The binder covers a patch of strands, flanked by loops and helices, on UPF0102 protein DCP55_06445 from a Chitinophagaceae bacterium. Every structure and binding outcome here is computed, and none has been measured.

Target sequence: MTSHIETGKKGEMLAANWLSQQGYIVIYKNWRFGKLEIDLIALHNEFIHFIEVKTRTTTRCGGPELSVNYKKFIHFQRASQSFLALHKKYKWVQYDVVAVTLVPEQEPIVELFSDVYF

Starting binder, a 91-residue miniprotein: ENFFEGVKNEEEFEKAMIYAGENFDEEEFDSLMPDAIIYYVKSGLSDEVFKKALLKGLKKRDKKIAIKLLKQEIEQTIYGEIFKEVLEKLQ

Each step makes several substitutions in the parent, the best binder so far. They are carried forward only if the variant is predicted to beat it.

## Step 1: Positions 34, 76, 79

Q: Is the p.Pro34Phe/p.Gln76Asn/p.Tyr79Phe variant a weaker or stronger partner for the target?

A: Weaker, the prediction says. In binder helix 2, Phe34 keeps proline's contacts and also reaches the target's Ile48, Phe83 and Tyr90. However, the shorter Asn76 loses the target's Trp31 and Arg32, while Phe79, lacking a hydroxyl, gives up a hydrogen bond to the target's Val26 backbone. These losses may outweigh the added packing.

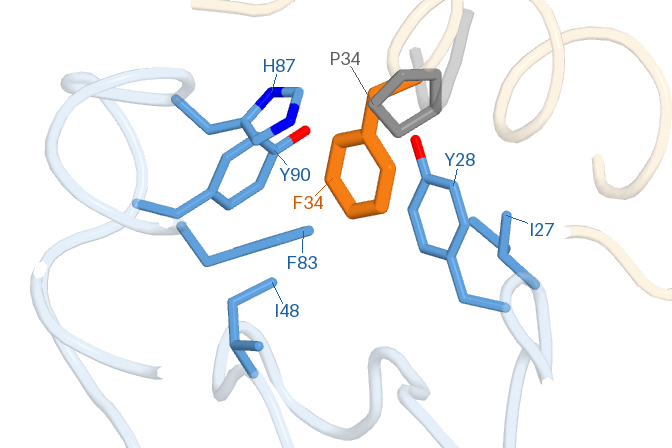
Binder p.Pro34Phe near the target's Ile27, Tyr28, Phe83 and His87, with the old side chain gray, the new one orange and target residues blue. Here and below, any dashes link polar atoms that lie close in one sampled model; the text counts only contacts that most of the models share.

## Step 2: Positions 31, 38, 42

Q: If p.Ser31Gln/p.Ile38Trp/p.Lys42Tyr were made, would binding suffer?

A: Yes, predicted binding would suffer badly, and no reliable pose emerges. In the parent, Ile38 sits against the target's hydrophobic Ile25, Ile27 and Leu43, with binder Lys42 also on Ile25. Two large rings may crowd this patch, though without a pose that is a guess.

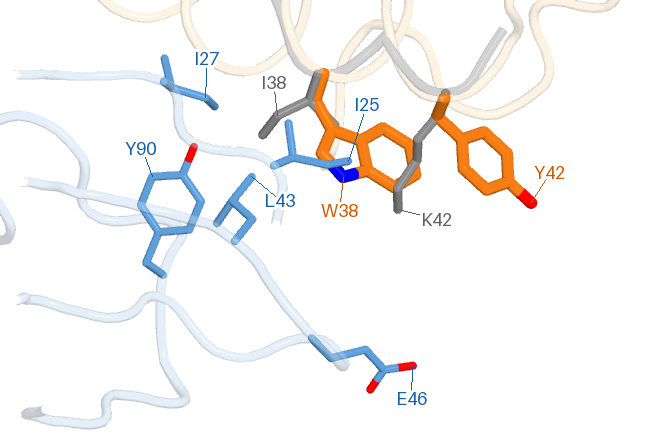
Binder p.Ile38Trp/p.Lys42Tyr near the target's Ile25, Ile27 and Leu43.

## Step 3: Positions 35, 38, 73

Q: Is this binder improved by p.Asp35Glu/p.Ile38Val/p.Glu73Phe?

A: It appears not; predicted binding hardly changes, so the parent stays. Glu35 preserves the salt bridge to the target's Lys89 but not the hydrogen bond to its Tyr90. The smaller Val38 loses the target's Ile27, while Phe73 gains packing on its Tyr28. Binder Glu75 also loses its salt bridge, so gains and losses may cancel.

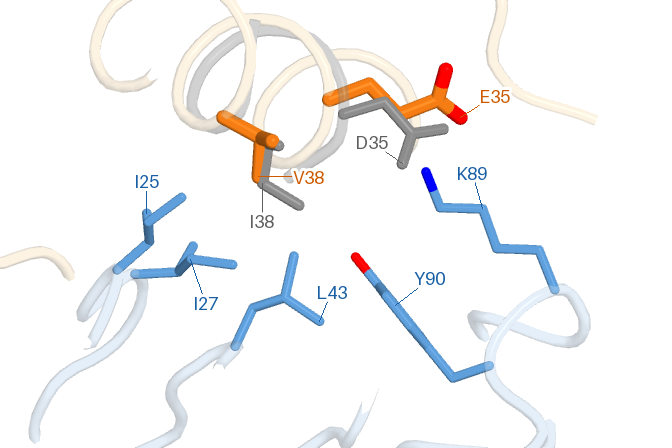
Binder p.Asp35Glu/p.Ile38Val near the target's Ile25, Leu43 and Lys89.

## Step 4: Positions 33, 38, 76

Q: Does p.Met33Val/p.Ile38Leu/p.Gln76Phe make a weaker or stronger partner?

A: Much weaker, in the model. Leu38 keeps only the target's Ile25, suggesting that shape matters here as well as hydrophobicity. Val33 loses a faint touch on the target's Tyr28. Phe76 spreads over the target's Asn30, Trp31 and Arg32, but cannot make glutamine's side-chain hydrogen bond.

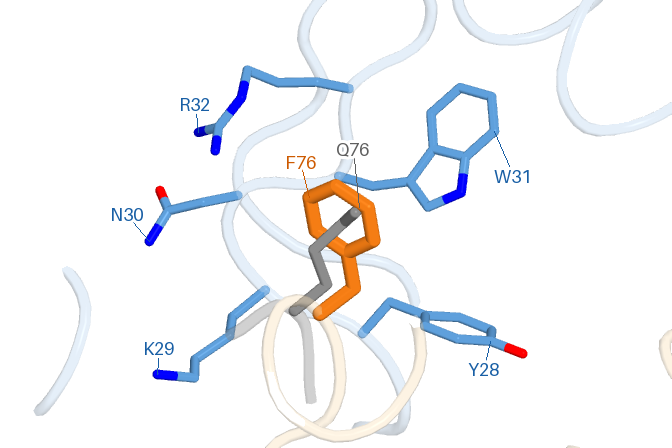
Binder p.Gln76Phe near the target's Asn30, Trp31 and Arg32.

## Step 5: Positions 34, 73, 77

Q: Would binding suffer with p.Pro34Glu/p.Glu73Arg/p.Thr77Ile?

A: Yes, it is expected to. Glu34 adds hydrogen bonds to the target's Tyr28, His87 and Tyr90, and a salt bridge to its Lys89. Ile77 stays on the target's Tyr28, while Arg73 has no lasting contact. Binder Glu75 and Tyr79 lose their polar links, and burying a charge at 34 may cost more than its bonds repay.

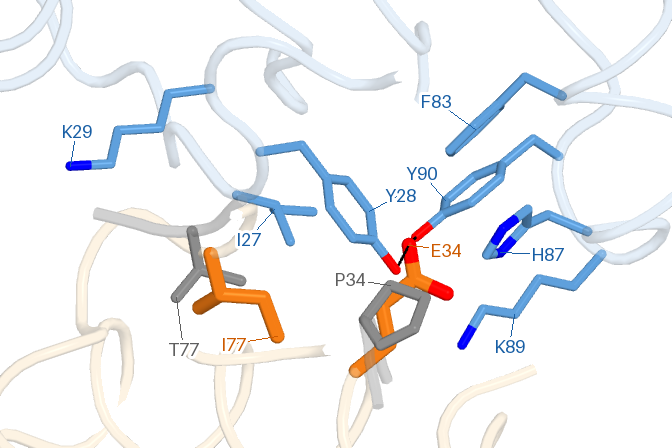
Binder p.Pro34Glu/p.Thr77Ile near the target's Tyr28, His87, Lys89 and Tyr90.

## Step 6: Positions 34, 42, 75

Q: Does p.Pro34Lys/p.Lys42Ser/p.Glu75Leu improve the binder?

A: It appears not; predicted binding falls sharply, and the binder cannot be placed with confidence. Lys34 puts a charge where proline meets the target's Ile27, Tyr28 and His87. Ser42 shortens a chain that lay on the target's Ile25, and Leu75 removes the acid paired with its Arg32. Any of these could contribute.

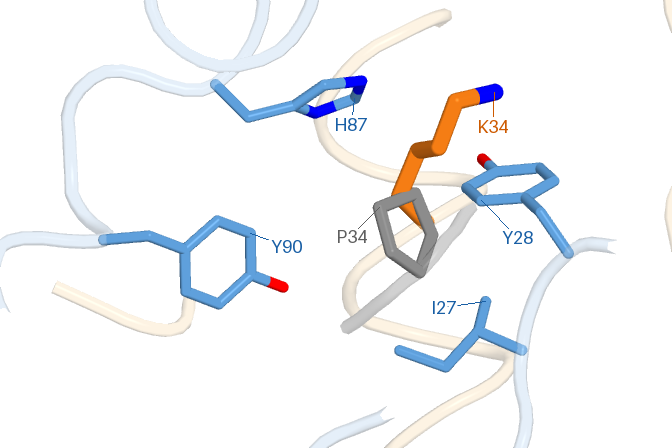
Binder p.Pro34Lys, laid onto the parent's pose, near the target's Ile27, Tyr28 and His87.

## Step 7: Positions 1, 40, 47

Q: Is the p.Glu1Ser/p.Tyr40Lys/p.Asp47Pro variant a weaker or stronger partner?

A: Weaker, as computed. Binder residue 1 only grazes the target's Lys89 before and after, and neither 40 nor 47 holds a contact. Direct contacts explain little, though proline in helix 3 might disturb the fold. Elsewhere, binder Tyr79 loses its hydrogen bond.

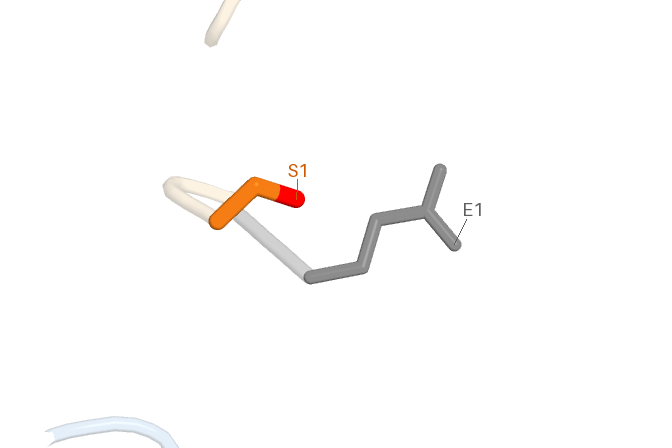
Binder p.Glu1Ser, with no target residue close enough to draw.

## Step 8: Positions 75, 76, 79

Q: If p.Glu75Tyr/p.Gln76Leu/p.Tyr79Glu were made, would binding suffer?

A: Yes, modelled binding would decline. At the end of binder helix 4, Tyr75 trades the salt bridge with the target's Arg32 for packing on its Asn30. Leu76 keeps the backbone hydrogen bond to the target's Lys29 but moves from Trp31 to Tyr28, and Glu79 lets go of the target's Val26. Leaving the Trp31 and Arg32 corner is a plausible cost.

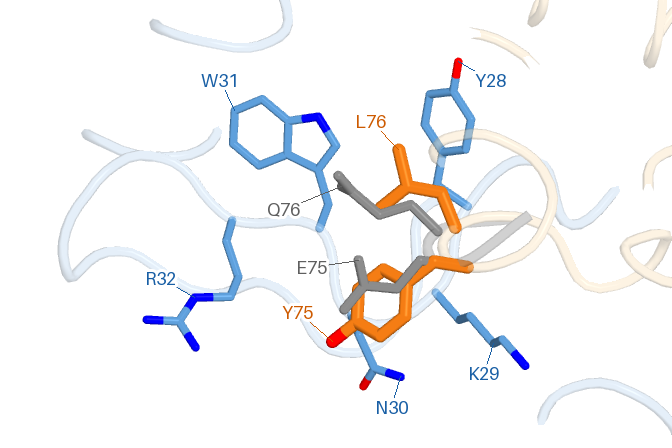
Binder p.Glu75Tyr/p.Gln76Leu near the target's Tyr28, Asn30, Trp31 and Arg32.

## Step 9: Positions 76, 77, 78

Q: Is this binder improved by p.Gln76Val/p.Thr77Trp/p.Ile78Asn?

A: No, predicted binding is far worse, with no trustworthy pose. In the parent, this stretch lies along the target's strand from Val26 to Lys29. Val76 shortens the reach toward the target's Trp31, Trp77 adds bulk at its Tyr28, and Asn78 makes a hydrophobic contact polar. Their effects cannot be separated.

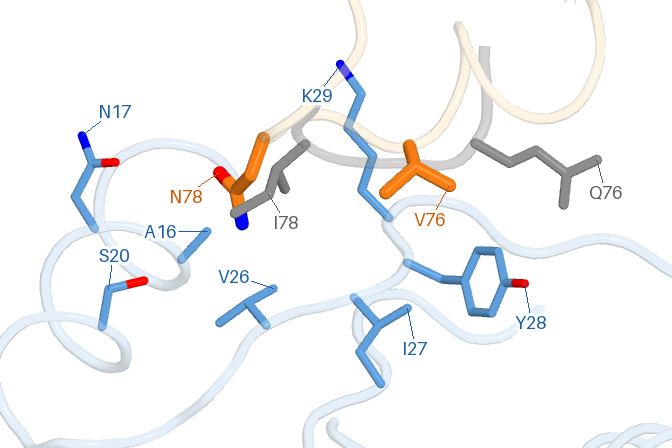
Binder p.Gln76Val/p.Ile78Asn, laid onto the parent's pose, near the target's Val26, Tyr28 and Lys29.

## Step 10: Positions 42, 76, 78

Q: Is p.Lys42Tyr/p.Gln76Phe/p.Ile78Thr a weaker or stronger partner?

A: Weaker, by prediction. Tyr42 loses the target's Ile25, while Phe76 again covers its Asn30, Trp31 and Arg32. Thr78 keeps isoleucine's contacts and adds hydrogen bonds to the target's Val26 and Ile27 backbone, but binder Tyr79 loses its own. Reduced hydrophobic cover from 42 and 78 may be the cost.

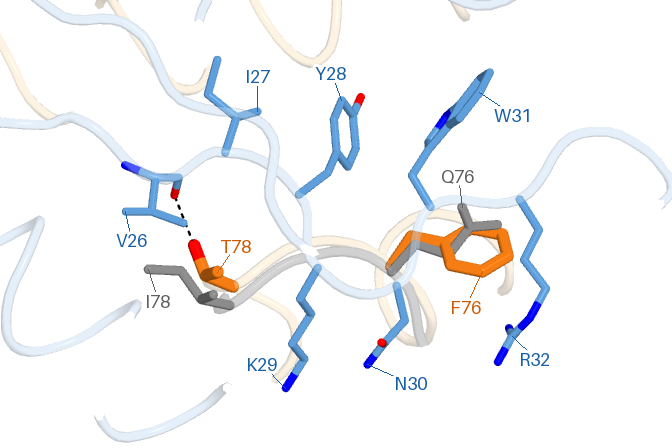
Binder p.Gln76Phe/p.Ile78Thr near the target's Val26, Ile27, Trp31 and Arg32.

## Step 11: Positions 33, 42, 73

Q: Would p.Met33Lys/p.Lys42Tyr/p.Glu73Pro hurt binding?

A: Yes, severely in the prediction, which settles on no dependable pose. The parent's Met33 and Glu73 only brush the target's Tyr28, so the harm may be internal: proline can break helix 4. Tyr42 also replaces the flexible chain resting on the target's Ile25.

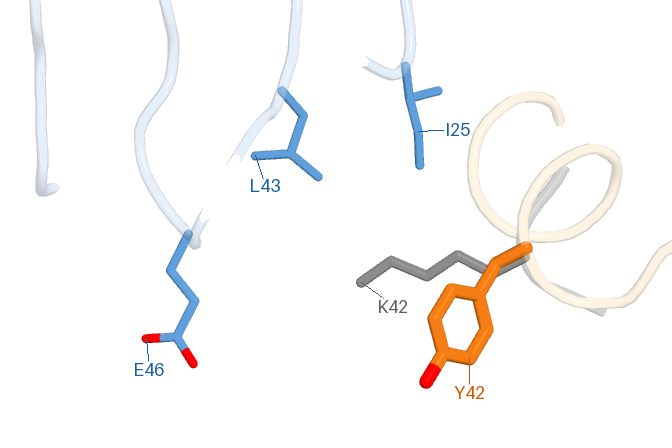
Binder p.Lys42Tyr near the target's Ile25, Leu43 and Glu46.

## Step 12: Positions 1, 49, 76

Q: Is this binder improved by p.Glu1Ser/p.Val49Asp/p.Gln76Met?

A: It appears so; predicted binding improves, and this variant becomes the parent. Met76 keeps the backbone bond to the target's Lys29 and the packing on its Trp31, and now packs on Arg32 instead of hydrogen bonding to it. A flexible, nonpolar chain may suit the ring and arginine's aliphatic stem. Binder Ser31 gains a hydrogen bond to the target's His87. Ser1 and Asp49 hold no contact, so Met76 is the likeliest contributor, though it is not tested alone.

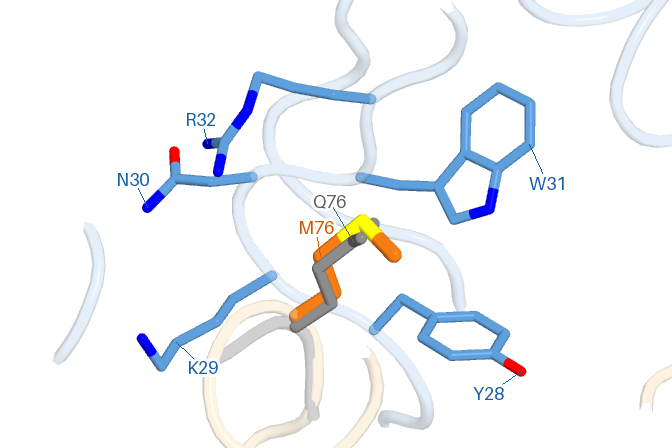
Binder p.Gln76Met near the target's Lys29, Trp31 and Arg32.

## Step 13: Positions 41, 77, 78

Q: Does p.Val41Ile/p.Thr77Gln/p.Ile78Leu give a weaker or stronger partner?

A: Far weaker, according to the model. Ile41 and Gln77 keep their respective target partners, Ile25 and Tyr28, while Leu78 leaves the target's Val26 for Met13 and Ala16. Binder Glu75 and Met76 both lose the target's Arg32, and Tyr79 loses its hydrogen bond, suggesting that the whole segment shifts.

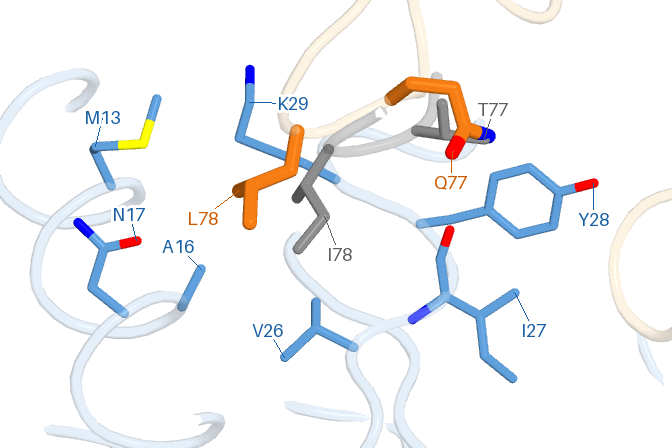
Binder p.Thr77Gln/p.Ile78Leu near the target's Met13, Ala16, Val26 and Tyr28.

## Step 14: Positions 76, 78, 91

Q: If p.Met76Asn/p.Ile78Glu/p.Gln91Glu were made, would binding suffer?

A: Yes, a large loss is predicted, and the pose becomes uncertain. Asn76 removes the long chain that covered the target's Trp31 and Arg32, and Glu78 brings charge to where isoleucine met its Val26. Binder residue 91 had no contact, so the lost nonpolar packing is the likelier cause.

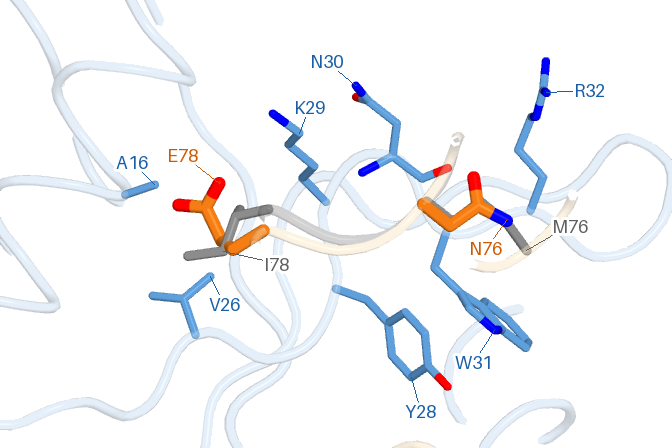
Binder p.Met76Asn/p.Ile78Glu near the target's Val26, Lys29, Trp31 and Arg32.

## Step 15: Positions 27, 75, 76

Q: Does p.Glu27Leu/p.Glu75Ser/p.Met76Arg improve the binder?

A: It appears not; computed binding worsens. Ser75 gives up the salt bridge to the target's Arg32. Arg76 turns from the target's Trp31 and Arg32 to bond with its Tyr28, perhaps repelled by the like charge. Binder residue 27 merely skims the target's Leu86 either way.

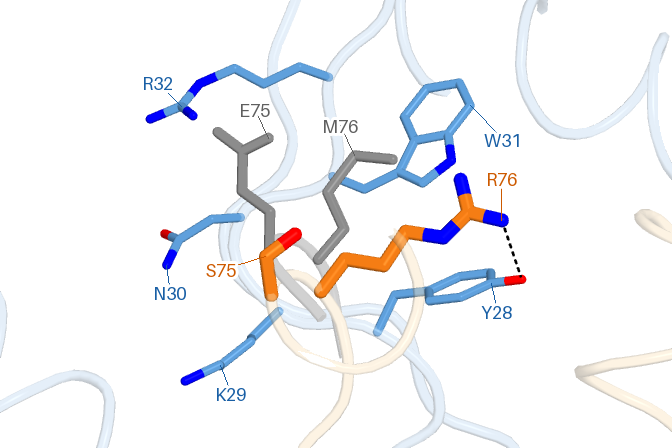
Binder p.Glu75Ser/p.Met76Arg near the target's Tyr28, Trp31 and Arg32.

## Step 16: Positions 37, 73, 75

Q: Is the p.Ile37Val/p.Glu73Asp/p.Glu75Lys variant a weaker or stronger partner?

A: Much weaker, the prediction indicates. Lys75 reverses the charge facing the target's Arg32, and both the salt bridge and binder Met76's packing there disappear. The shorter Val37 loses the target's Ile27, while Asp73 stays marginal. Charge repulsion plausibly adds to the lost packing.

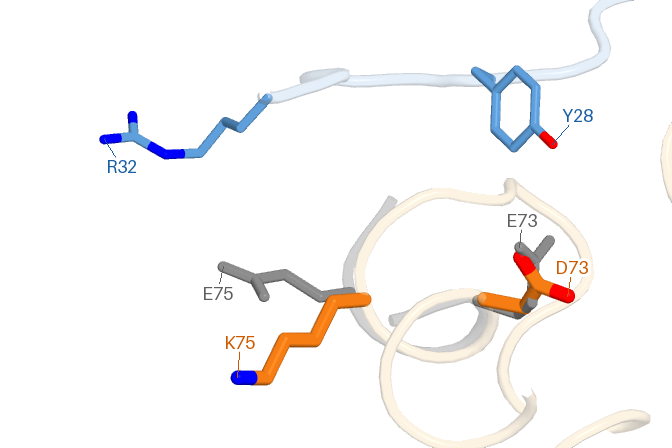
Binder p.Glu73Asp/p.Glu75Lys near the target's Tyr28 and Arg32.

## Step 17: Positions 42, 73, 78

Q: Would binding suffer with p.Lys42Arg/p.Glu73Leu/p.Ile78Leu?

A: No, predicted binding would actually improve, making this the new parent. Arg42 still lies on the target's Ile25 and adds a salt bridge to its Glu46. Leu78 gains the target's Ala16 while keeping Val26 and Lys29, and Leu73 hardly meets the target. Binder Met76 gains the target's Asn30, although binder Ser31 and Asp35 lose hydrogen bonds. Leu78 also appears in step 13, so its value may depend on its neighbours.

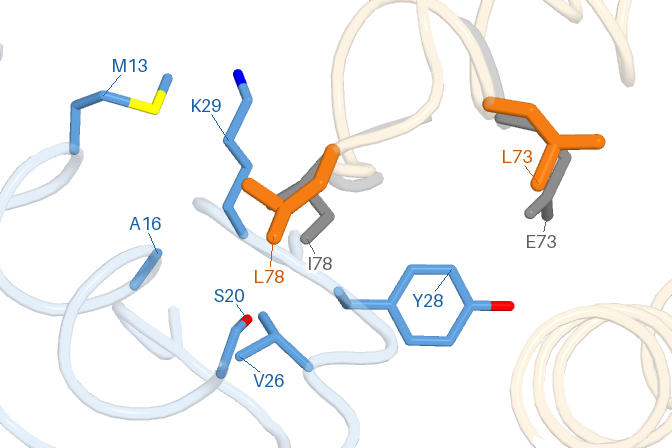
Binder p.Glu73Leu/p.Ile78Leu near the target's Ala16, Val26, Tyr28 and Lys29.

## Step 18: Positions 2, 58, 72

Q: Is this binder improved by p.Asn2Phe/p.Leu58Ala/p.Gln72Lys?

A: No, modelled binding drops steeply. Phe2 gains packing on the target's Lys89, and binder positions 58 and 72 stay out of contact. The contacts do not explain the drop; trimming Leu58 might loosen the binder's core.

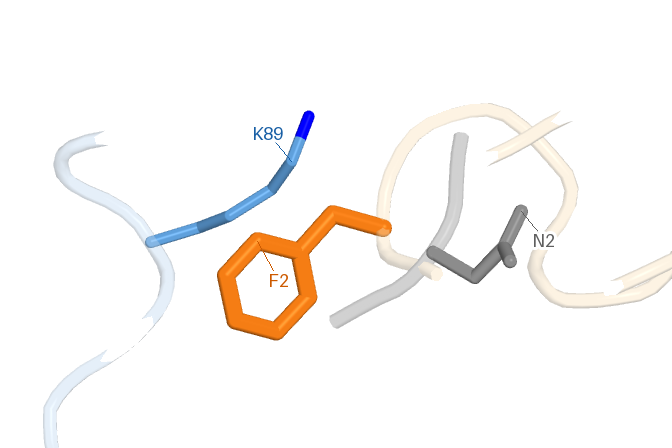
Binder p.Asn2Phe near the target's Lys89.

## Step 19: Positions 33, 35, 42

Q: Is p.Met33Gly/p.Asp35Ala/p.Arg42Ser a weaker or stronger partner?

A: Far weaker, as predicted by the model. Ala35 loses the salt bridge to the target's Lys89, while Ser42 loses the one to its Glu46 and most contact with Ile25. Gly33 may also destabilize helix 2. A new bridge from binder Glu27 to the target's Lys88 apparently cannot compensate.

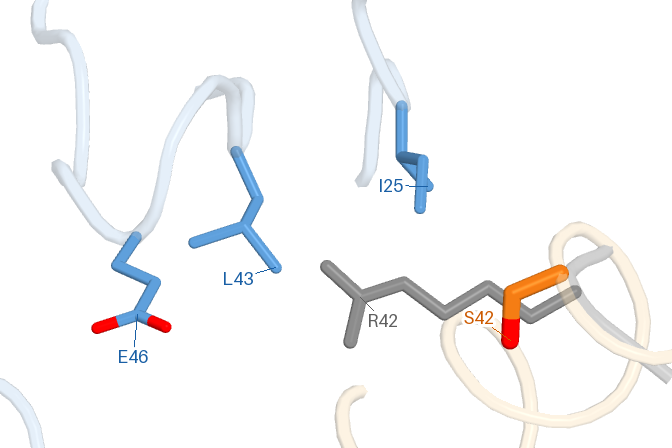
Binder p.Arg42Ser near the target's Ile25, Leu43 and Glu46.

## What the target wants

The best design comes from step 17 and carries p.Glu1Ser/p.Lys42Arg/p.Val49Asp/p.Glu73Leu/p.Gln76Met/p.Ile78Leu. It is predicted to bind far better than the starting binder, with a confidently modelled interface.

Final binder: SNFFEGVKNEEEFEKAMIYAGENFDEEEFDSLMPDAIIYYVRSGLSDEDFKKALLKGLKKRDKKIAIKLLKQLIEMTLYGEIFKEVLEKLQ

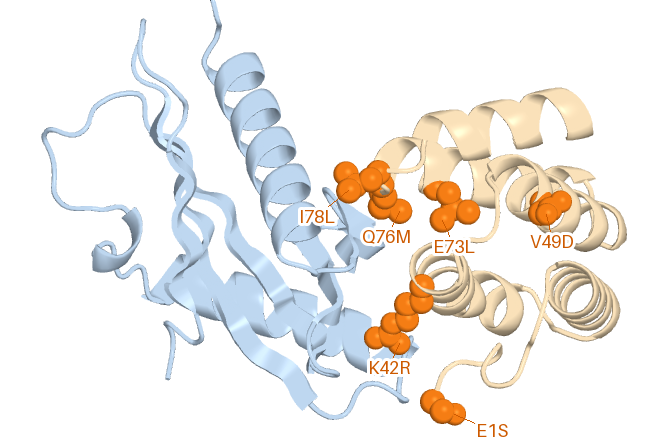
The whole final complex, with the target pale blue, the binder pale orange and side chains that differ from the start as orange spheres.

The predictions favor compact nonpolar side chains in binder helix 2: Pro34 against the target's Ile27, Tyr28 and His87, Ile38 on its Ile25, Ile27 and Leu43, and Val41 on its Ile25. Along the target's strand they favor flexible Met76, bonded by its backbone to the target's Lys29 and covering Asn30 to Arg32. Small Thr77 sits on the target's Tyr28, and aliphatic Leu78 on its Ala16, Val26 and Lys29.

Around this packing, they favor complementary charges: an acid at binder 35 for the target's Lys89, Arg42 for its Glu46, and Glu75 for its Arg32.

Since substitutions always come in groups, the cautions are inferences. The predictions disfavor charge or a large ring at binder 34, tryptophan or leucine at 38, tyrosine or serine at 42, losing the acid at 75, polar residues at 78, and new prolines or glycines in helices. Extra contacts alone are not enough: Phe76 reaches the same target residues as Met76, yet both variants carrying it are predicted to bind worse than their parent.